The starting design is a 70-residue minibinder that lays two helices against its target, a chemotaxis phosphatase CheX-like domain-containing protein. Binding is assessed here entirely in silico, so every structure and outcome is a model's prediction rather than a measurement.

Target sequence: MTASGAGMGQGEQNLALDMQLSRDVTIAVCSAMQSTFDVEITPGPFEVGKGMVSLVGDVSGVIGLVQDELEGTMILCLTFDTVRDILPRIVGNSIAVTHEMTVDAVGEITNMIFGQIKTELNGRGYGLKLGIPSVVTGRGHFVSQFHRGPYMIIPFYLEGQLFQVHIVVYGKREVEN

Starting design: DIKELIEELQEEFEILNKELQEEQKEARERGGEDDGGSIYRNTAVERLERVMGSLVRIIIRLIKELKQNQ

Here is the predicted structure of the unmutated complex.
């Protein structure tokens, strides 16, 4: 048992957009979806890039993250079809999906998924703090917030329907990669 | 307990969903008037949607609590 530190006292693991982060995030997302909604999802290959990126989706949950020397943003991007597939697992067997229900569901799904990501990463010593999520709607139009630093995109498939997790990092450590 | 509360809220959600479908049908039948419609339709439908969204949030939180206590 480590008292503190686990980490590693010296170290909280620095947040870098790499294969290890991708695996840790993927584990967290898949675990959250399985544990809360009893669904199996399939991750796809991640991408890392800089500059402008096109999001694929209809509604997004957005949350800020902070680590010692950097800040970032995580975005959960869903289609309405993906939300429609999730909602019956929340409200029971019959469902009509409305825009308002989609917004509220995505906000809570975002909390659930990003909370699990925080738990998984902090268990490995990343030391992340997360803010309060916001929900943004708009088909395929959320690109500008990635201009300041590198981003990672990890796709996931739920019964063939795509959703994505985006991580954008600002800060001297990630920019110097 | 949490499981029973989840089931009660899911039942309430179904009741509200049926009311929403009725309000949407009635709005459509009035809807040759465009629209922005019917002031009445916007108010009733909007209220139902807000309550139903709140129920979704609460139910998700309760499901998480239930799973944590297992």
């Amino acid at each position: 048992m480590t008292a503190s530190g686990a980490g590693m006292g010296q170290g909280e693991q620095n947040l870098a957009l790499d294969m290890q982060l991708s695996r840790d995030v993927t584990i967290a997302v898949c675990s959250a979806m399985q544990s809360t909604f009893d669904v199996e999802i399939t991750p796809g290959p991640f991408e890392v890039g800089k500059g402008m990126v096109s999001l694929v989706g209809d509604v997004s949950g957005v949350i800020g993250l902070v680590q010692d020397e950097l800040e970032g943003t995580m975005i959960l991007c869903l289609t309405f079809d993906t939300v429609r597939d999730i909602l019956p697992r929340i409200v029971g067997n019959s469902i009509a999906v409305t825009h308002e229900m989609t917004v509220d569901a995505v906000g809570e799904i975002t909390n659930m998924i990003f909370g699990q990501i925080k738990t998984e990463l902090n268990g490995r010593g990343y030391g992340l703090k997360l803010g309060i999520p916001s929900v943004v709607t708009g088909r395929g139009h959320f690109v500008s917030q990635f201009h300041r630093g590198p981003y990672m995109i990890i796709p996931f498939y739920l019964e063939g329907q795509l959703f994505q997790v985006h991580i954008v990092v600002y800060g001297k450590r990630e920019v110097e990669n | 307990d949490i499981k029973e509360l989840i089931e009660e809220l899911q039942e309430e959600f179904e009741i509200l969903n049926k009311e929403l479908q009725e309000e949407q049908k009635e709005a459509r039948e009035r809807g040759g008037e465009d629209d922005g419609g019917s002031i009445y339709r916007n108010t009733a439908v909007e209220r139902l949607e807000r309550v139903m969204g709140s129920l979704v949030r609460i139910i998700i939180r309760l499901i998480k609590e239930l799973k944590q206590n297992q």

The binder's second helix makes most of the contacts. Its M52, V56, I59 and I60 cover a nonpolar patch formed by target L87, I90, M101 and A105, while R57 and R61 face the target's acidic D104 and E108. The first helix contributes Q10 and F13, near target I90 and V91. Each candidate is made from the running best and compared with it.

The first candidate, R57N/I63Q, replaces an arginine salt-bridged to target D104 and an isoleucine resting on target T36. Predicted binding is weaker, and the model cannot place the binder with confidence. Losing either the charge pair or the nonpolar contact could be responsible.

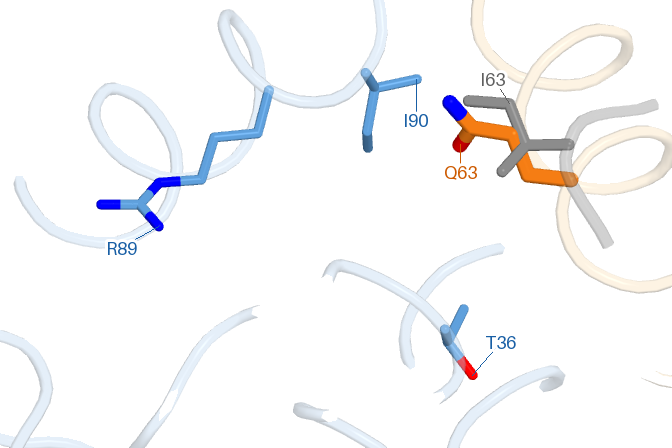
I63Q beside target T36, R89 and I90, with the old side chain gray, the new one orange and target residues blue. The close-ups each come from a single predicted structure, whose polar contacts are dashed; a bond that most other predictions lack is treated as absent in the text.

E49H/S54N alters a glutamate lying against target T98 and the like-charged E100, and a serine that grazes target D104. This candidate is less likely to bind, by the model, and has no reliable pose. Removing a repulsion might have been expected to help, so the contacts leave the result unexplained.

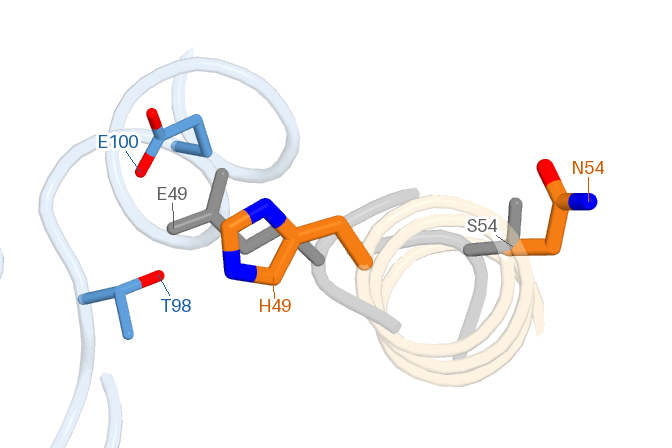
E49H/S54N with target T98 and E100.

In Q10E/R61Q, the original glutamine hydrogen-bonds to the backbone of target I90 and touches V91, and the arginine lies on target E108. The pair weakens predicted binding and leaves the placement uncertain. Glutamate cannot donate a hydrogen bond as glutamine does, and both changes make the binder more negative opposite an acidic surface.

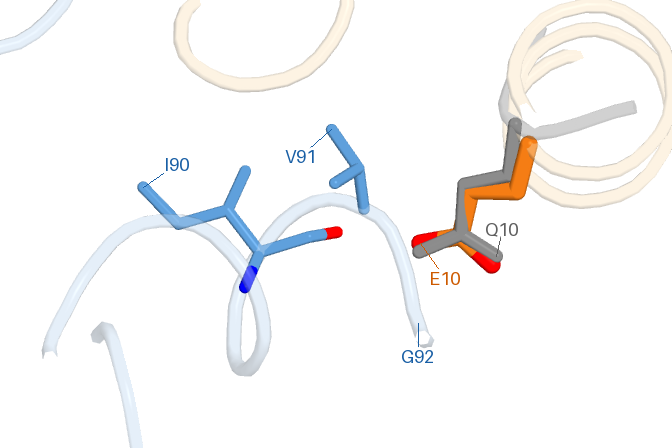
Q10E with target I90, V91 and G92.

N42V/K64Y changes an asparagine with no lasting target contact and a lysine lying on target M112. Predicted binding is much stronger, and this becomes the running best. Y64 keeps the M112 contact and hydrogen-bonds to target Q116, while V42 makes no steady contact. Binder N17 and Q21 gain hydrogen bonds to the backbone of target S94, although Q10 and V56 lose some packing. A ring suited to methionine, tipped with a hydroxyl, plausibly explains the gain, but neither change is tested alone.

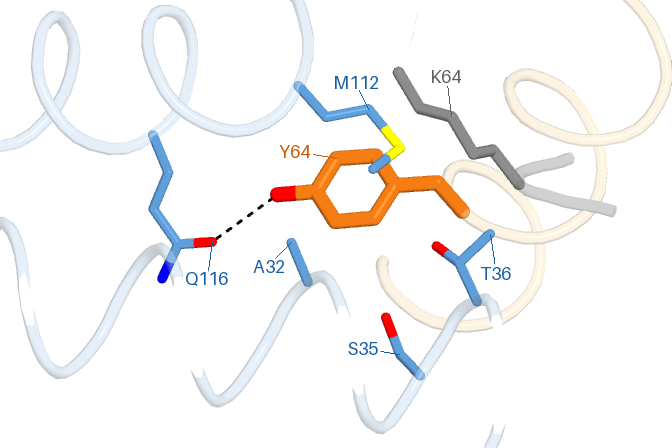
K64Y with target A32, S35, T36, M112 and Q116.

Q21K/I63L replaces the glutamine now bonded to target S94 and the isoleucine seated on target T36 and I90. The model finds binding much less likely. K21 has no stable contact and L63 only brushes T36 and I90, suggesting that both helices lose some grip.

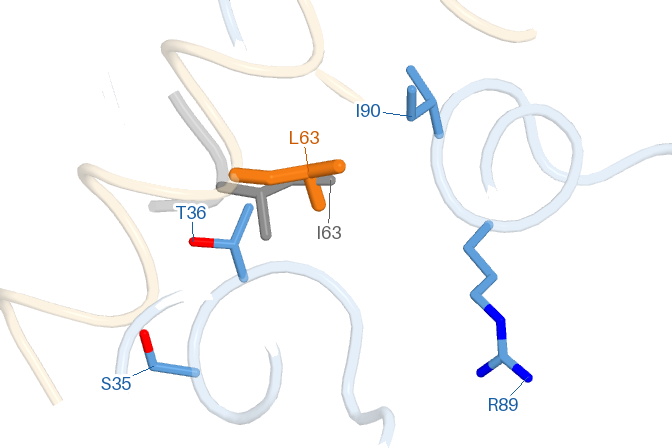
I63L with target S35, T36, R89 and I90.

Next, E14Q/N17S changes a glutamate that skims target V91 and S94, and an asparagine that bonds to the S94 backbone and touches I95. Predicted binding is far weaker. Both new residues make only glancing contacts, and binder Q21 also loses its hydrogen bond. Serine may be too short to hold this target loop.

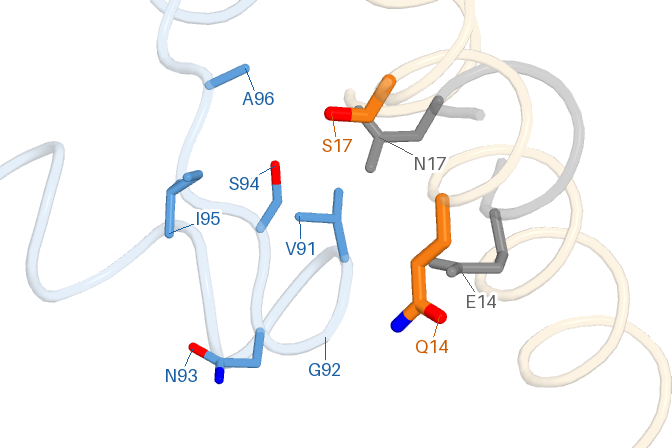
E14Q/N17S with the target segment from V91 to A96.

F13L/L20Y exchanges a phenylalanine set against target V91, I95 and M101, and a leucine that scarcely reaches target T98. Predicted binding is stronger, so both changes join N42V/K64Y in the running best. L13 retains only V91, but Y20 now rests on T98. Binder N17 moves its hydrogen bond from the backbone of target S94 to that of A96, and both N17 and Q21 pack against A96. The smaller leucine may let the loop settle, or the longer tyrosine may secure its far end.

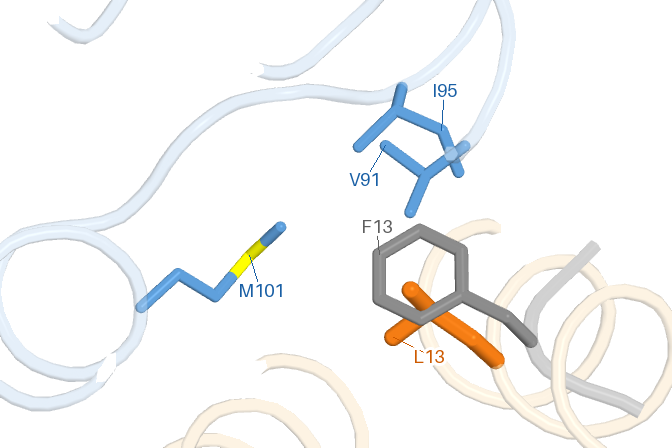
F13L with target V91, I95 and M101.

Q10L/E23N removes the glutamine bonded to the backbone of target I90, along with a glutamate that has no persistent contact. Binding becomes less likely, by the model. L10 touches target V91 and N23 remains unengaged, so the added nonpolar contact apparently fails to repay the lost hydrogen bond.

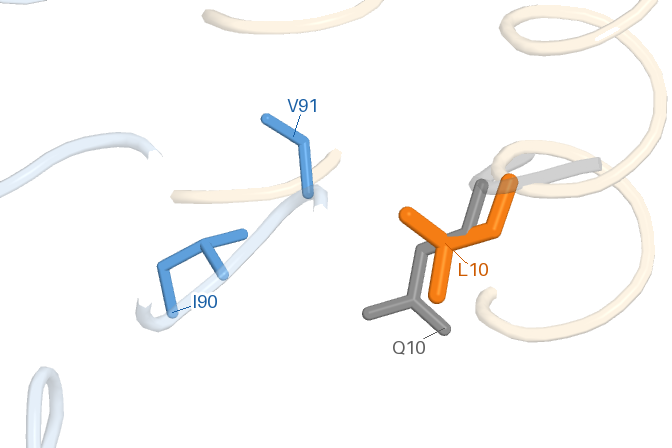
Q10L with target I90 and V91.

Q10L/D34N pairs the same glutamine change with one at a binder loop aspartate that makes no steady contact. Predicted binding is again weaker. L10 meets target V91 as before and N34 stays free, while binder I63 loses target I90 and Y64 its bond to Q116. Together with Q10E, these results suggest that position 10 needs a hydrogen-bond donor.

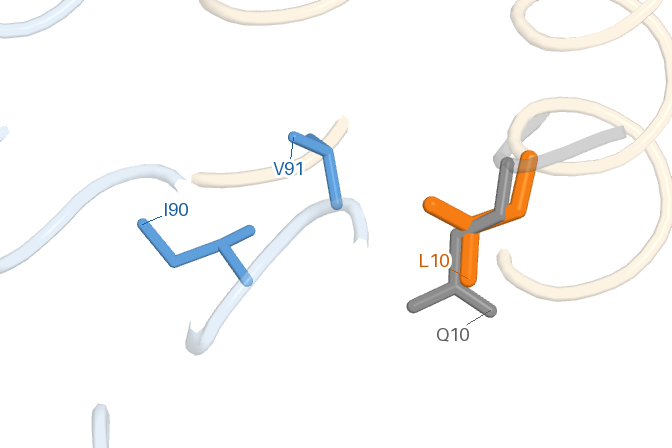
Q10L, from the Q10L/D34N candidate, with target I90 and V91.

R57K/I59T changes the arginine that spans target D104 and E108, salt-bridging the former, and an isoleucine lightly touching target I90 and V91. Predicted binding weakens sharply. K57 still reaches both acids but forms no salt bridge, and T59 only grazes I90. Positive charge alone may not substitute for arginine's broad guanidinium group, though a polar threonine beside the nonpolar patch could also contribute.

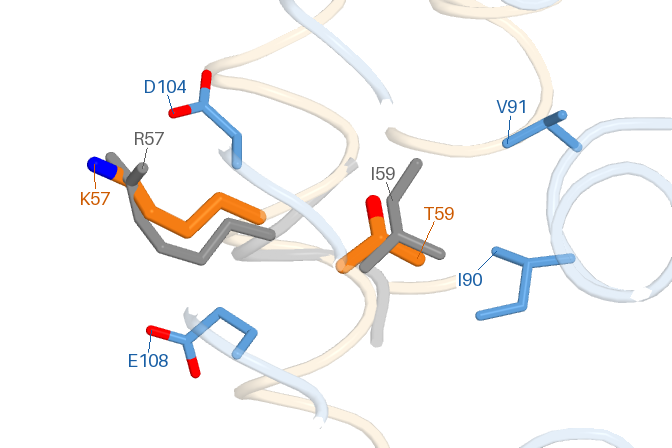
R57K/I59T with target I90, V91, D104 and E108.

L9N/E14A involves a leucine with no steady target contact and a glutamate at the fringe of target S94 and I95. The model rates this candidate less likely to bind. N9 stays off the target, A14 brushes I95, and the distant bond between binder Y64 and target Q116 disappears. The local contacts explain little, although asparagine, a poor helix former, might unsettle the first helix.

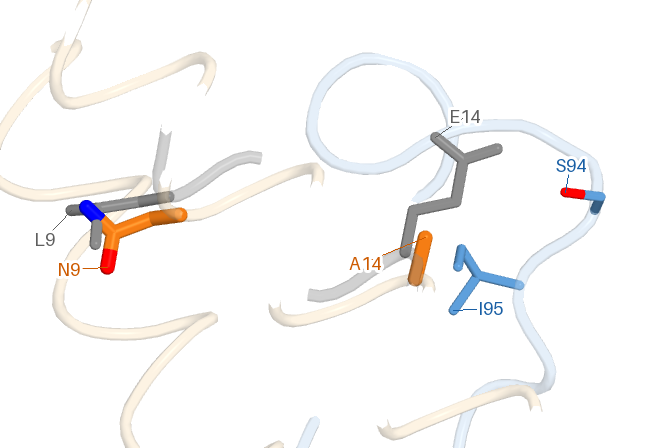
L9N/E14A with target S94 and I95.

I63L/Y64V replaces the isoleucine on target T36 and I90 and the tyrosine that contacts target A32 and M112 and bonds to Q116. Predicted binding is much weaker. L63 shifts to target F37 and I90, while V64 touches T36 and M112 but cannot bond to Q116. Binder Q10 loses its hydrogen bond too. The loss fits a need for tyrosine's reach and hydroxyl, but I63L also accompanied an earlier large drop.

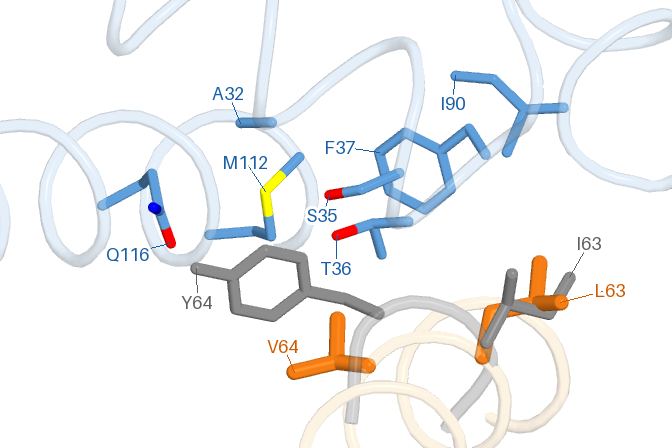
I63L/Y64V with target A32, S35, T36, F37, I90, M112 and Q116.

N17F/R57D changes the asparagine that lies on target I95 and bonds to the A96 backbone, plus the arginine paired with target D104. Binding is far less likely, by the model, and no dependable pose emerges. Phenylalanine cannot supply the hydrogen bond, and aspartate would probably be repelled by target D104 and E108.

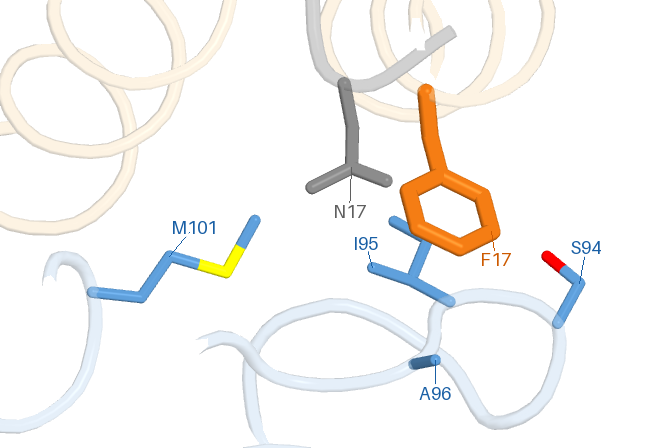
N17F with target S94, I95, A96 and M101.

In G53K/S54K, the original glycine sits close to target E100, M101 and D104, and the serine hydrogen-bonds to D104 through its backbone. Predicted binding is far weaker, with the binder's position unresolved. Lysines might seem suited to these acids, but the helix probably approaches too closely to accommodate long side chains.

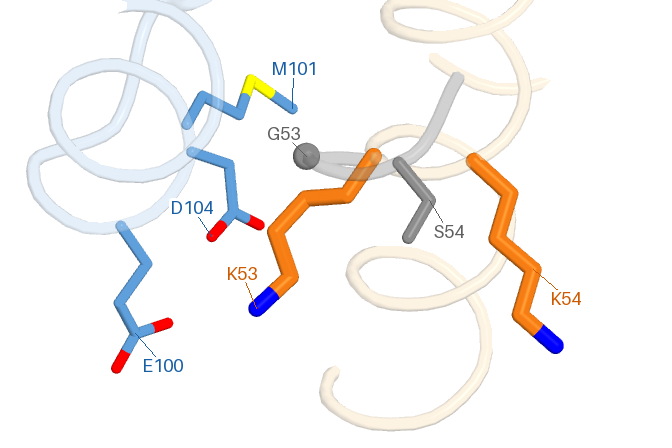
G53K/S54K with target E100, M101 and D104.

L13F/R57D restores phenylalanine where leucine touches target V91, and reverses the charge of the arginine bridging to target D104. The model makes binding much less likely and settles on no clear arrangement. Because earlier designs docked with F13, the charge reversal is the likelier cause.

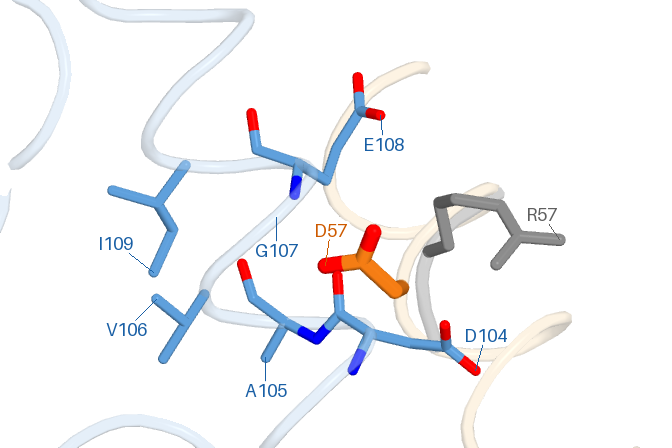
R57D, laid onto the earlier design's pose, with the target segment from D104 to I109.

Q21V/I60F alters the glutamine holding target S94 and A96, and an isoleucine nestled among target F37, I90, A105 and E108. Predicted binding falls steeply, and the pose is uncertain. A phenyl ring may overfill this enclosed site, while valine forfeits the glutamine's hydrogen bond.

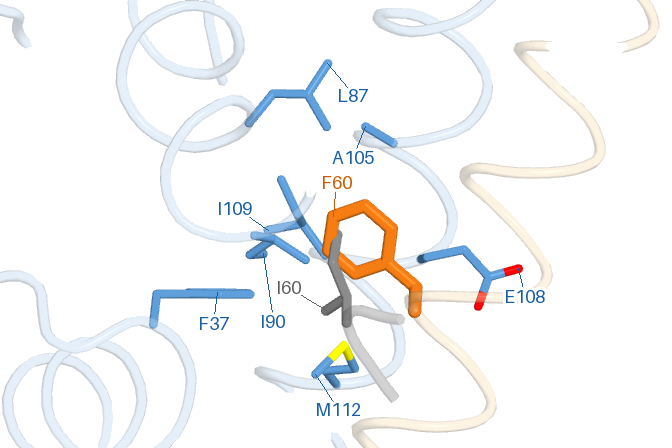
I60F with target F37, L87, I90, A105, E108, I109 and M112.

E49F/R61A replaces the glutamate next to target E100 and the arginine that now forms a salt bridge with target E108. The result is much weaker predicted binding, without a trustworthy pose. Any relief of repulsion is perhaps outweighed by the lost salt bridge, though position 49 may also tolerate rings poorly, given the histidine result.

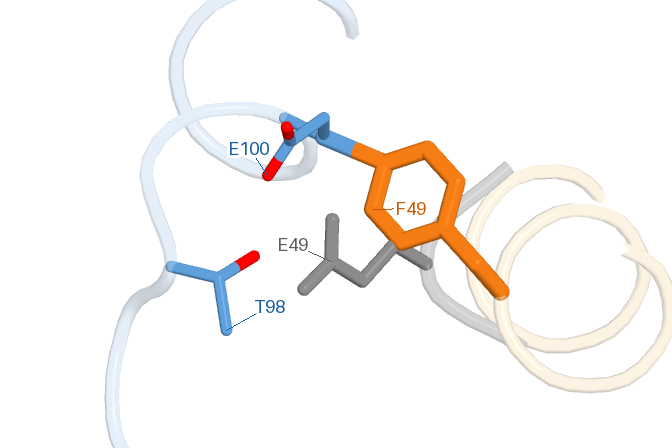
E49F with target T98 and E100.

Y20S/Q21K changes the tyrosine on target T98 and the glutamine that bonds to the backbone of target S94 and touches A96. This candidate is less likely to bind, by the model. S20 no longer holds the target, and K21 keeps the S94 bond but loses A96, as does binder N17. Reduced coverage of the loop is a plausible cause.

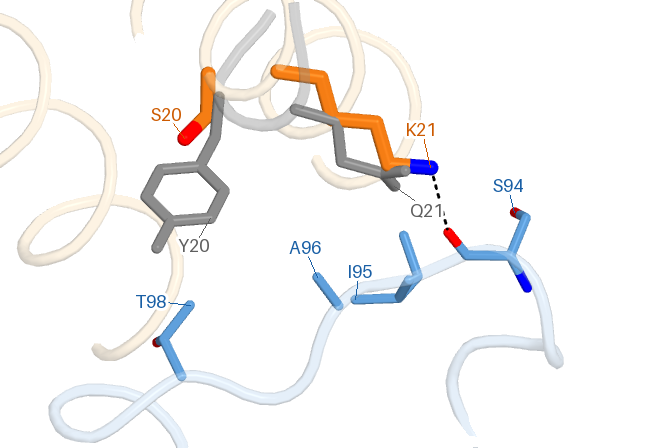
Y20S/Q21K with target S94, I95, A96 and T98.

The best design overall therefore carries F13L/L20Y/N42V/K64Y. It has a confidently modelled interface and much stronger predicted binding than the start.

Final design: DIKELIEELQEELEILNKEYQEEQKEARERGGEDDGGSIYRVTAVERLERVMGSLVRIIIRLIYELKQNQ

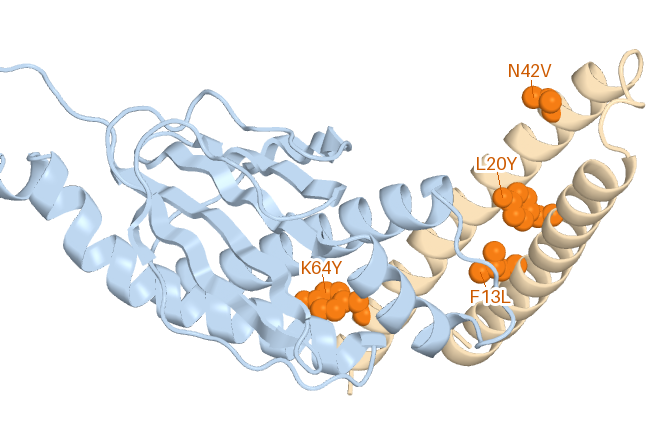
The final complex, with the target pale blue, the binder pale orange and side chains that differ from the start as orange spheres.

Because the changes came in pairs, individual preferences remain inferences. On the second helix, the predictions favor an aliphatic core of M52, V56, I60 and I63 over target T36, F37, I90, M101 and A105, with isoleucine at 60 and 63. They favor arginines at 57 and 61 opposite target D104 and E108, small residues at 53 and 54, and tyrosine at 64 to cover target M112 and bond to Q116. On the first helix, they favor amide side chains at 10, 17 and 21 to engage the target backbone at I90, A96 and S94, with L13 against target V91 and Y20 against T98. They disfavor removing or reversing the arginines' charge, adding bulk at 53, 54 or 60, and trading backbone hydrogen bonds for nonpolar contact.